Fitting a miniprotein to a DUF600 family protein

How can a small protein cover exposed oily side chains when charged ones lie all around them? Burying a nonpolar surface is generally favorable, but burying a charge without a partner is costly. That is the problem on this largely helical site of a DUF600 family protein from Bhargavaea. Every structure and outcome here is a computational prediction, and none comes from an assay.

The target sequence, possibly one domain of the protein: MDTTNLETTTQQLIETIIESVPADWDKIMFYGENRGERADYFYYFFRKDSPEFLPDAEMHYILDLDPTDYHEQTDKINHLILKLAGEFKALGREPFTTMTLMIDDAGGLDLNYGYDPLPFGRAEDYEMKFTKKYVVPEWKARGGRPEKSAMRRVFELFFK

The starting binder, 81 residues long: MSKKERLLKYYAFLFAFLEERGDDEEYVKKELIDMLKFFRKAKGTNFDFSGYTLDELKFMAALDLERYAREIKREEEEEEQ

A model of the two together, with the target as the first chain:
């Protein structure tokens, strides 16, 4: 079976995710869902050589990005997730329901697929599970300490 | 001060207080879980927080607190325009 389309779409997805990160980074931790008619995703990226990270959902507010450009990238990533799942199906494979992708700035890639059914409606907060498994350990390994930095930033926004 | 800003202030002070407590881990975990339920609007009945360490709960609560603060600040700026 020719896997060229699958490989091309995988590369396009990776490139689009990298392109969507608007700052210096050395690690991207991506989670995607294929729900058939829709996809959904989130990712975290770590700034180079730092415990500092940003979730993709907040990056356009925090970094003051053009909302139109941000939404175009979001739509493109979701489209590529669905396209990739369709290429599994075209090869006679069960399409994935979940994917995780770890990208580093030295060319490291770790892509994994899951096949468990996704529940209809709201069921679980998979972001909490993802952060527990991947983001928190990475952040701690970089010397991250949430209480000092995060609380200071919140107080600066509202309390002087 | 708006109702949301008062709640933010309350939870920010609670989080800071919980950060300083090192002597009652189960109490601190319980309070952090309640805070997470508030920020994530989780229904509570579908979450199992029992497998989370204190550091993991602190990480998630701090992240959610900052997200909530930024959203409130953005809403205030939009209202002033």
């Amino acid at each position: 079976m020719d896997t060229t389309n699958l490989e091309t779409t995988t590369q396009q997805l990776i490139e689009t995710i990298i392109e969507s990160v608007p700052a210096d980074w050395d690690k991207i931790m991506f989670y995607g869902e294929n729900r058939g008619e829709r996809a959904d995703y989130f990712y975290y990226f770590f700034r180079k050589d730092s415990p500092e990270f940003l979730p993709d959902a907040e990056m356009h507010y925090i970094l003051d990005l053009d909302p139109t450009d941000y939404h175009e990238q979001t739509d493109k990533i979701n489209h590529l997730i669905l396209k990739l799942a369709g290429e599994f199906k075209a090869l006679g494979r069960e399409p994935f329901t979940t994917m995780t992708l770890m990208i580093d700035d030295a060319g490291g890639l770790d892509l994994n697929y899951g096949y468990d059914p996704l529940p209809f409606g709201r069921a679980e907060d998979y972001e909490m599970k993802f952060t527990k498994k991947y983001v928190v350990p990475e952040w701690k390994a970089r010397g991250g300490r949430p209480e000092k930095s995060a609380m200071r930033r919140v107080f600066e926004l509202f309390f002087k | 001060m708006s109702k949301k800003e008062r709640l933010l202030k309350y939870y920010a002070f609670l989080f800071a207080f919980l950060e300083e407590r090192g002597d009652d881990e189960e109490y601190v975990k319980k309070e952090l879980i309640d805070m997470l339920k508030f920020f994530r609007k989780a229904k509570g009945t579908n979450f199992d927080f029992s497998g989370y360490t204190l550091d993991e709960l602190k990480f998630m609560a701090a992240l959610d607190l900052e997200r909530y603060a930024r959203e409130i600040k953005r809403e205030e700026e939009e209202e002033e325009q």

Each variant is made from the best design so far, called the reference, and compared with it. Swaps are always in the binder. The starting design is the first reference, and the calculation cannot place it reliably on the target, so its residues have no contacts to assign.

What happens when Ala69, in the binder's third helix, goes to Gly? The variant ranks lower, and its position on the target is also uncertain. Glycine tends to destabilize helices, which may be the cost.

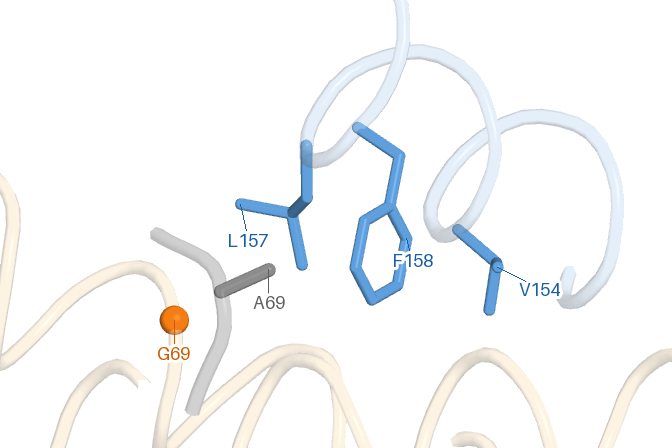
Ala69 to Gly near target Val154, Leu157 and Phe158, with the old side chain gray, the new one orange and target residues blue. Each close-up shows one of several predicted models, with close polar atoms joined by dashes; the text follows the consensus of the predictions, so the two can differ.

How does the binder fare with Ala12 to Arg in the first helix, plus Asp55 to Glu and Arg67 to Phe in the third? The calculation disfavors the set. No dependable placement emerges, so contacts cannot say which swap matters.

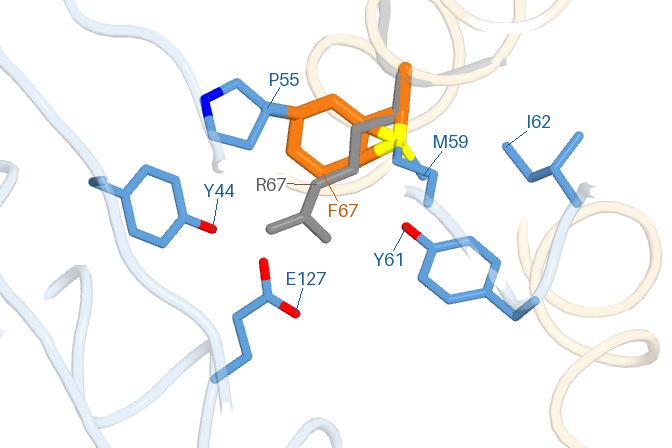
Arg67 to Phe near target Tyr44, Pro55, Tyr61 and Glu127, with the old binder laid onto the new pose.

What about Leu8 to Trp in the first helix, Tyr52 to His in a loop, and Asp55 to Lys? Computed binding goes down, and the binder stays unplaced. Added bulk, a smaller ring and a reversed charge arrive together, and their effects cannot be separated.

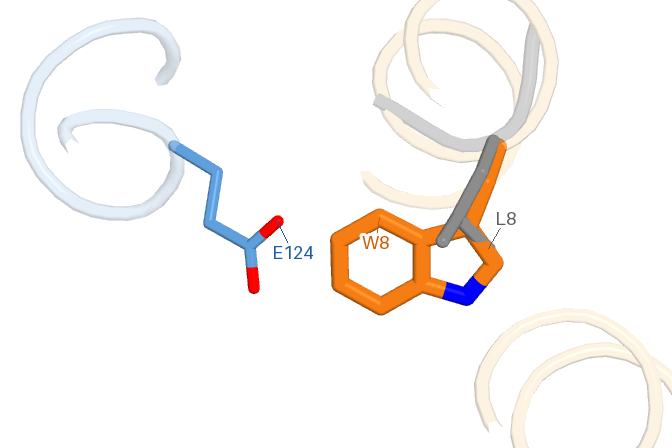
Leu8 to Trp near target Glu124, with the old binder laid onto the new pose.

What comes of Glu5 to Leu and Glu76 to Arg, near opposite ends of the chain? The variant ranks about the same, and the reference stays. Leu5 now rests against target Phe158, and Arg76 just brushes that ring. Leucine suits an aromatic neighbor, but these contacts bring no clear predicted gain.

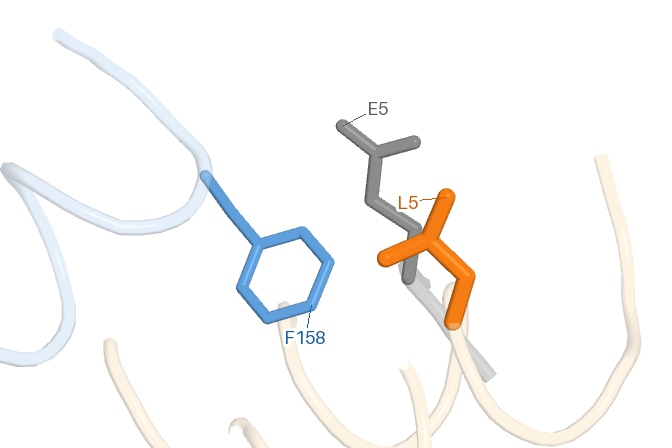
Glu5 to Leu beside target Phe158.

How do Phe15 to Tyr in the first helix, Phe47 to Leu in a loop, and Leu65 to Gln in the third helix work together? They rank worse, again without a settled position. Each makes a hydrophobic side chain smaller or more polar, which might leave less oily surface to offer the target.

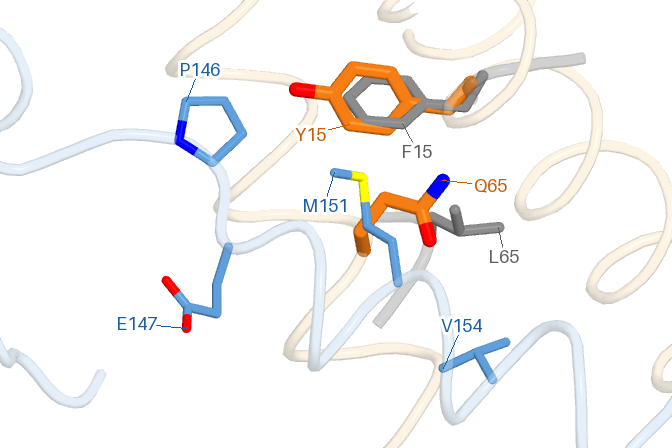
Phe15 to Tyr and Leu65 to Gln near target Pro146, Glu147, Met151 and Val154.

What is the effect of Ala42 to Tyr in a loop with Leu63 to Trp in the third helix? Predicted affinity decreases. Despite the extra aromatic surface, the binder finds no reliable fit, and there are no contacts to explain the drop.

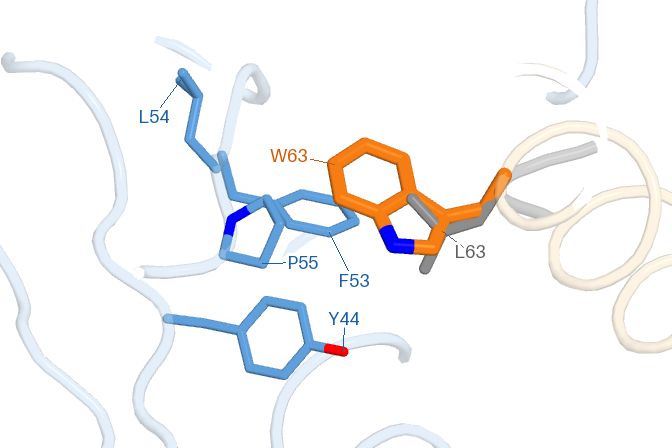
Leu63 to Trp near target Tyr44, Phe53 and Pro55.

What does Arg67 to Lys do on its own? This variant ranks lower and remains unplaced. The positive charge is preserved, so the reach or hydrogen bonding of arginine's broad tip may be what counts.

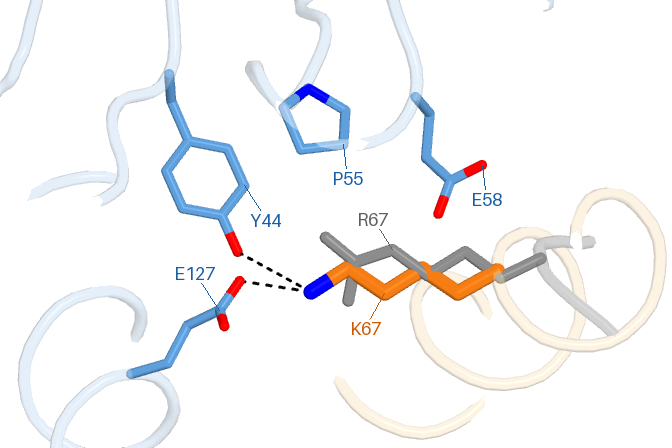
Arg67 to Lys near target Tyr44, Pro55, Glu58 and Glu127.

How does the third helix respond to Leu63 to Phe with Ile72 to Met? The pair is disfavored by the calculation. Both positions stay hydrophobic while changing shape, but with the placement still uncertain, the cause is unclear.

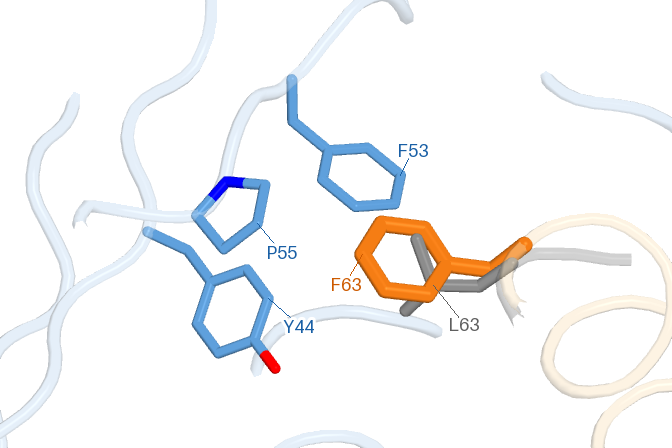
Leu63 to Phe near target Tyr44, Phe53 and Pro55.

What happens when Leu14, in the first helix, goes to Phe? The variant ranks far higher and becomes the reference. The binder now has a well-defined position, with Phe14 against target Met151. Aromatic rings pair well with methionine's flexible, sulfur-bearing side chain, and this contact plausibly helps seat the helix. As the only swap, Phe14 earns the credit.

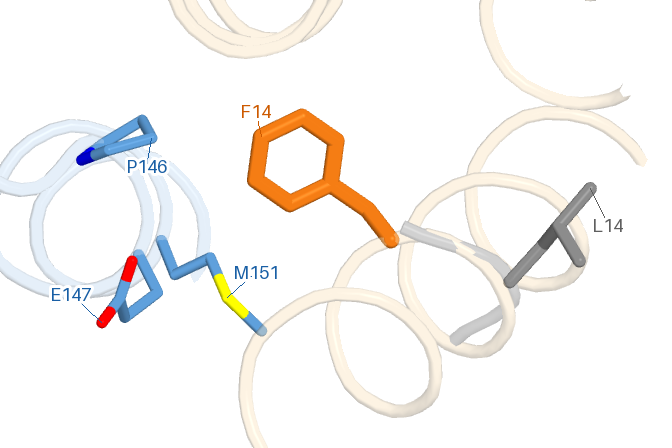
Leu14 to Phe near target Pro146, Glu147 and Met151, with the old binder laid onto the new pose.

What follows from Tyr11 to Arg with Lys58 to Ser? In the reference, Tyr11 of the first helix lies against target Met151 and Val154 and hydrogen bonds to the Met151 backbone. Lys58 of the third helix touches target Pro146. Computed binding goes up sharply, and both swaps join the reference.

Arg11 keeps the backbone hydrogen bond but lies against target Phe155, while Ser58 only grazes Pro146. Elsewhere, binder Leu7 reaches target Val154, and binder Arg40 gains contact with target Asp125 and a salt bridge to Glu127. Binder Met60 lets go of target Lys132. Arginine is well suited to lying on an aromatic ring, but the gain may reflect the wider resettling, and neither swap is tested alone.

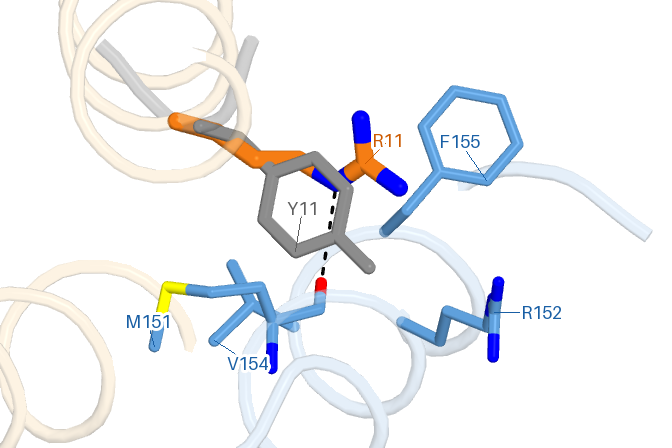
Tyr11 to Arg among target Met151, Arg152, Val154 and Phe155.

How do Arg67 to Lys and Ala69 to Gly behave together in this setting? Arg67 forms salt bridges with target Glu58 and Glu127, and Ala69 sits against target Val154. The variant ranks worse. Lys67 still touches Glu58 but makes neither bridge, and Gly69 only skims target Leu157 and Phe158.

Binder Arg70 picks up a bridge to target Glu58, among other shifts, while binder Arg11 loses its backbone hydrogen bond. Each swap also ranks lower alone in the starting design, so both the lost bridges and the missing methyl group probably contribute.

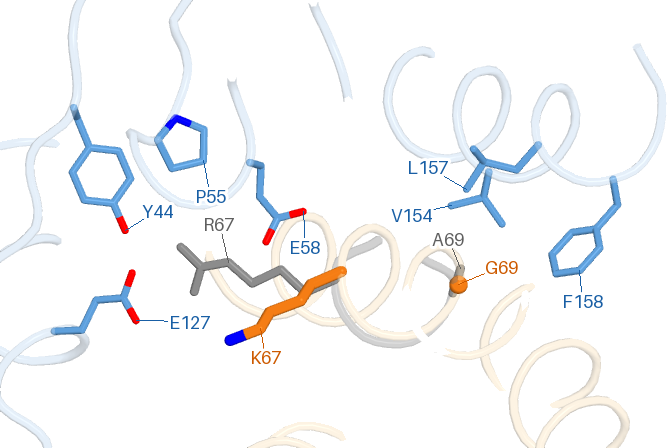
Arg67 to Lys and Ala69 to Gly, with target Glu58, Glu127, Val154, Leu157 and Phe158.

What do Leu7 to Ala, Thr45 to Ser and Met60 to Phe do? Leu7 covers target Val154 and Phe158, Thr45 reaches from a loop to target Arg122, and Met60 lies along target Glu127, Met128 and Thr131. Predicted affinity decreases steeply.

Ala7 retains only Phe158, Ser45 hydrogen bonds to target Glu124, and Phe60 keeps Met128 and Thr131 but loses Glu127. Binder Arg40 also loses its salt bridges to target Asp125 and Glu127. Thinner hydrophobic cover and broken charge pairs could both be responsible, and no single swap can be blamed.

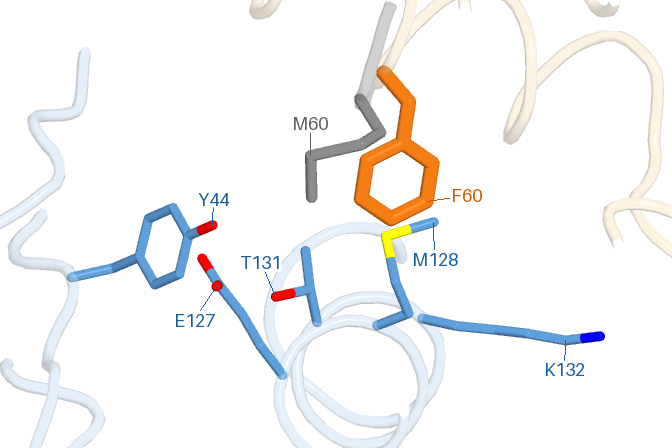
Met60 to Phe among target Tyr44, Glu127, Met128, Thr131 and Lys132.

What results from Leu7 to Tyr, Ala61 to Phe and Glu71 to Lys? Leu7 touches target Val154 and Phe158, while the other two, in the third helix, have no consistent target contact. The calculation favors this variant, and all three swaps enter the reference.

Tyr7 keeps the same partners, and Phe61 and Lys71 still make no lasting contact. Binder Arg21 gains a hydrogen bond to the backbone of target Pro146, while Arg11 loses its bond to target Met151 and binder Lys73 leaves target Phe158. Tyrosine's ring may cover the oily patch more fully, though the other swaps could act through the binder's own fold or charge.

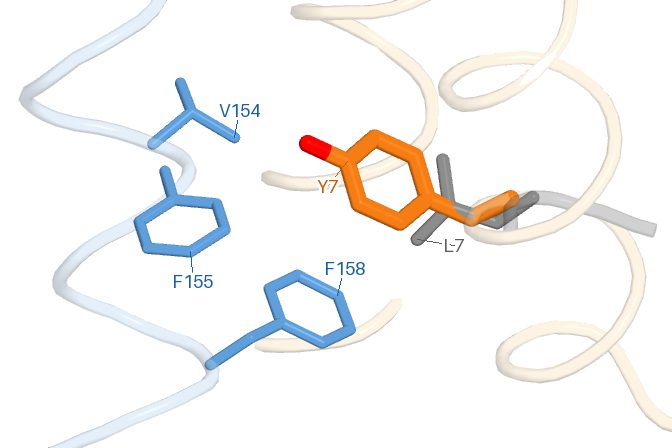
Leu7 to Tyr beside target Val154, Phe155 and Phe158.

What does Leu63 to Tyr do alone? Leu63 nestles against target Tyr44 and Pro55. The variant ranks far lower and no longer has a trustworthy placement. The space there may be too tight for a ring. That would fit the earlier Trp and Phe variants, although those carry other swaps too.

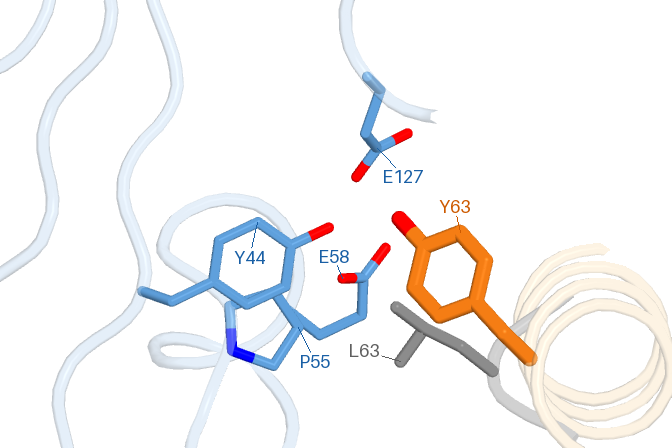
Leu63 to Tyr near target Tyr44, Pro55, Glu58 and Glu127, with the variant laid onto the earlier design's pose.

How do Lys4 to Arg and Asp55 to Ile fare? Lys4, in the first helix, leans on target Phe158, and Asp55 forms a salt bridge with target Lys140. Computed binding falls a long way, and the binder's position becomes uncertain. Isoleucine cannot pair with Lys140, which is a likely cost, but Arg4 may share the blame. The earlier variant with Glu55 also ranks lower, amid other swaps, so there is no evidence that just any acid will do.

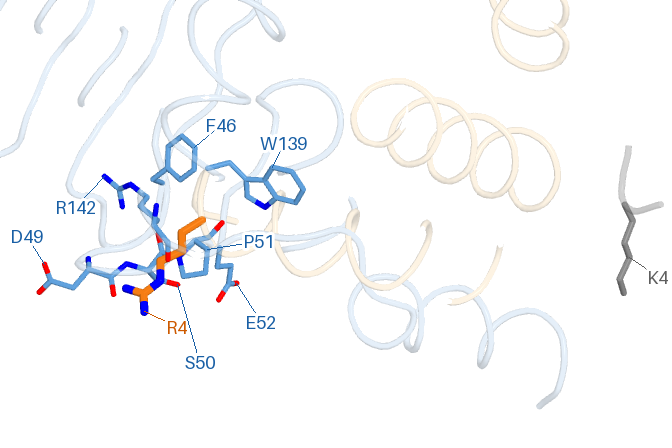
Lys4 to Arg, with target Phe46, Asp49, Glu52, Trp139 and Arg142 drawn and the variant laid onto the earlier design's pose.

What is the effect of Tyr7 to Phe, Phe47 to Val and Leu65 to Ala? Tyr7 covers target Val154 and Phe158, Phe47 spreads across target Glu124, Asp125, Met128 and Lys129, and Leu65 meets target Met151. The variant ranks far worse.

Phe7 shifts to target Phe155 and Phe159, Val47 retains only Met128, and Ala65 just grazes Val154. Binder Phe61 now reaches target Met151, but binder Phe15 and Leu18 lose contacts along target Pro146 to Lys148. The smaller side chains probably cover too little, letting the binder shift, though the loss of tyrosine's hydroxyl may also matter.

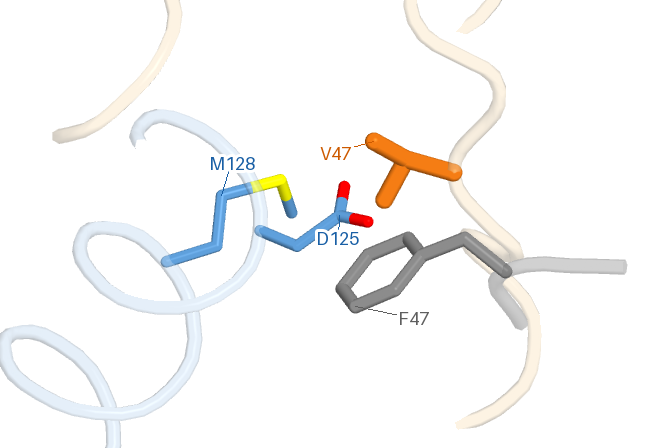
Phe47 to Val near target Asp125 and Met128, with the old binder laid onto the new pose.

The best design overall carries Leu7 to Tyr, Tyr11 to Arg, Leu14 to Phe, Lys58 to Ser, Ala61 to Phe and Glu71 to Lys. It ranks far higher than the start, with a confidently predicted interface.

Its sequence: MSKKERYLKYRAFFFAFLEERGDDEEYVKKELIDMLKFFRKAKGTNFDFSGYTLDELSFMFALDLERYARKIKREEEEEEQ

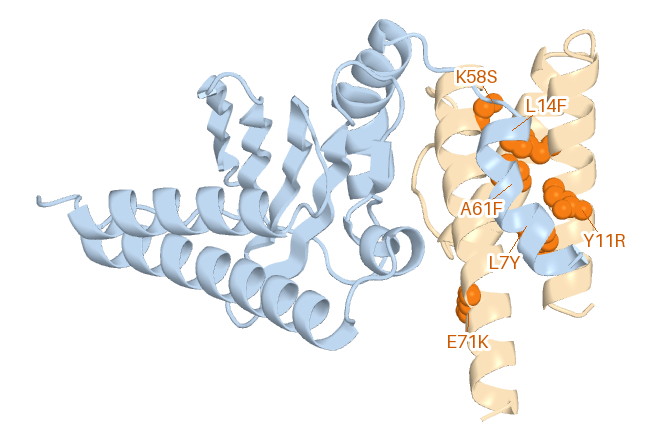
The final complex, with the target pale blue, the binder pale orange and side chains that differ from the start as orange spheres.

The predictions favor a binder that covers the target's oily stretch from Met151 to Phe158. Phe14 against Met151 has the clearest support, joined by binder Phe15 and Leu65. Binder Tyr7 and Ala69 cover Val154 and Phe158, and Arg11 lies on Phe155. A second group, binder Phe47, Phe49, Tyr52 and Met60, gathers around target Met128, while binder Phe59 meets target Phe53, Val135 and Trp139, though most of this group is only lightly tested or untested. Beside target Tyr44 and Pro55, the calculation prefers leucine at binder position 63.

Around these patches, the favored design pairs charges: binder Arg40 with target Asp125 and Glu127, binder Arg67 with target Glu58 and Glu127, and binder Glu19, Asp55 and Glu56 with target Lys148, Lys140 and Lys132, respectively. The predictions argue against a ring at binder position 63, lysine at 67 and glycine at 69. More tentatively, since those swaps come in groups, they also argue against shrinking the side chains at 7, 47 and 65 or replacing Asp55.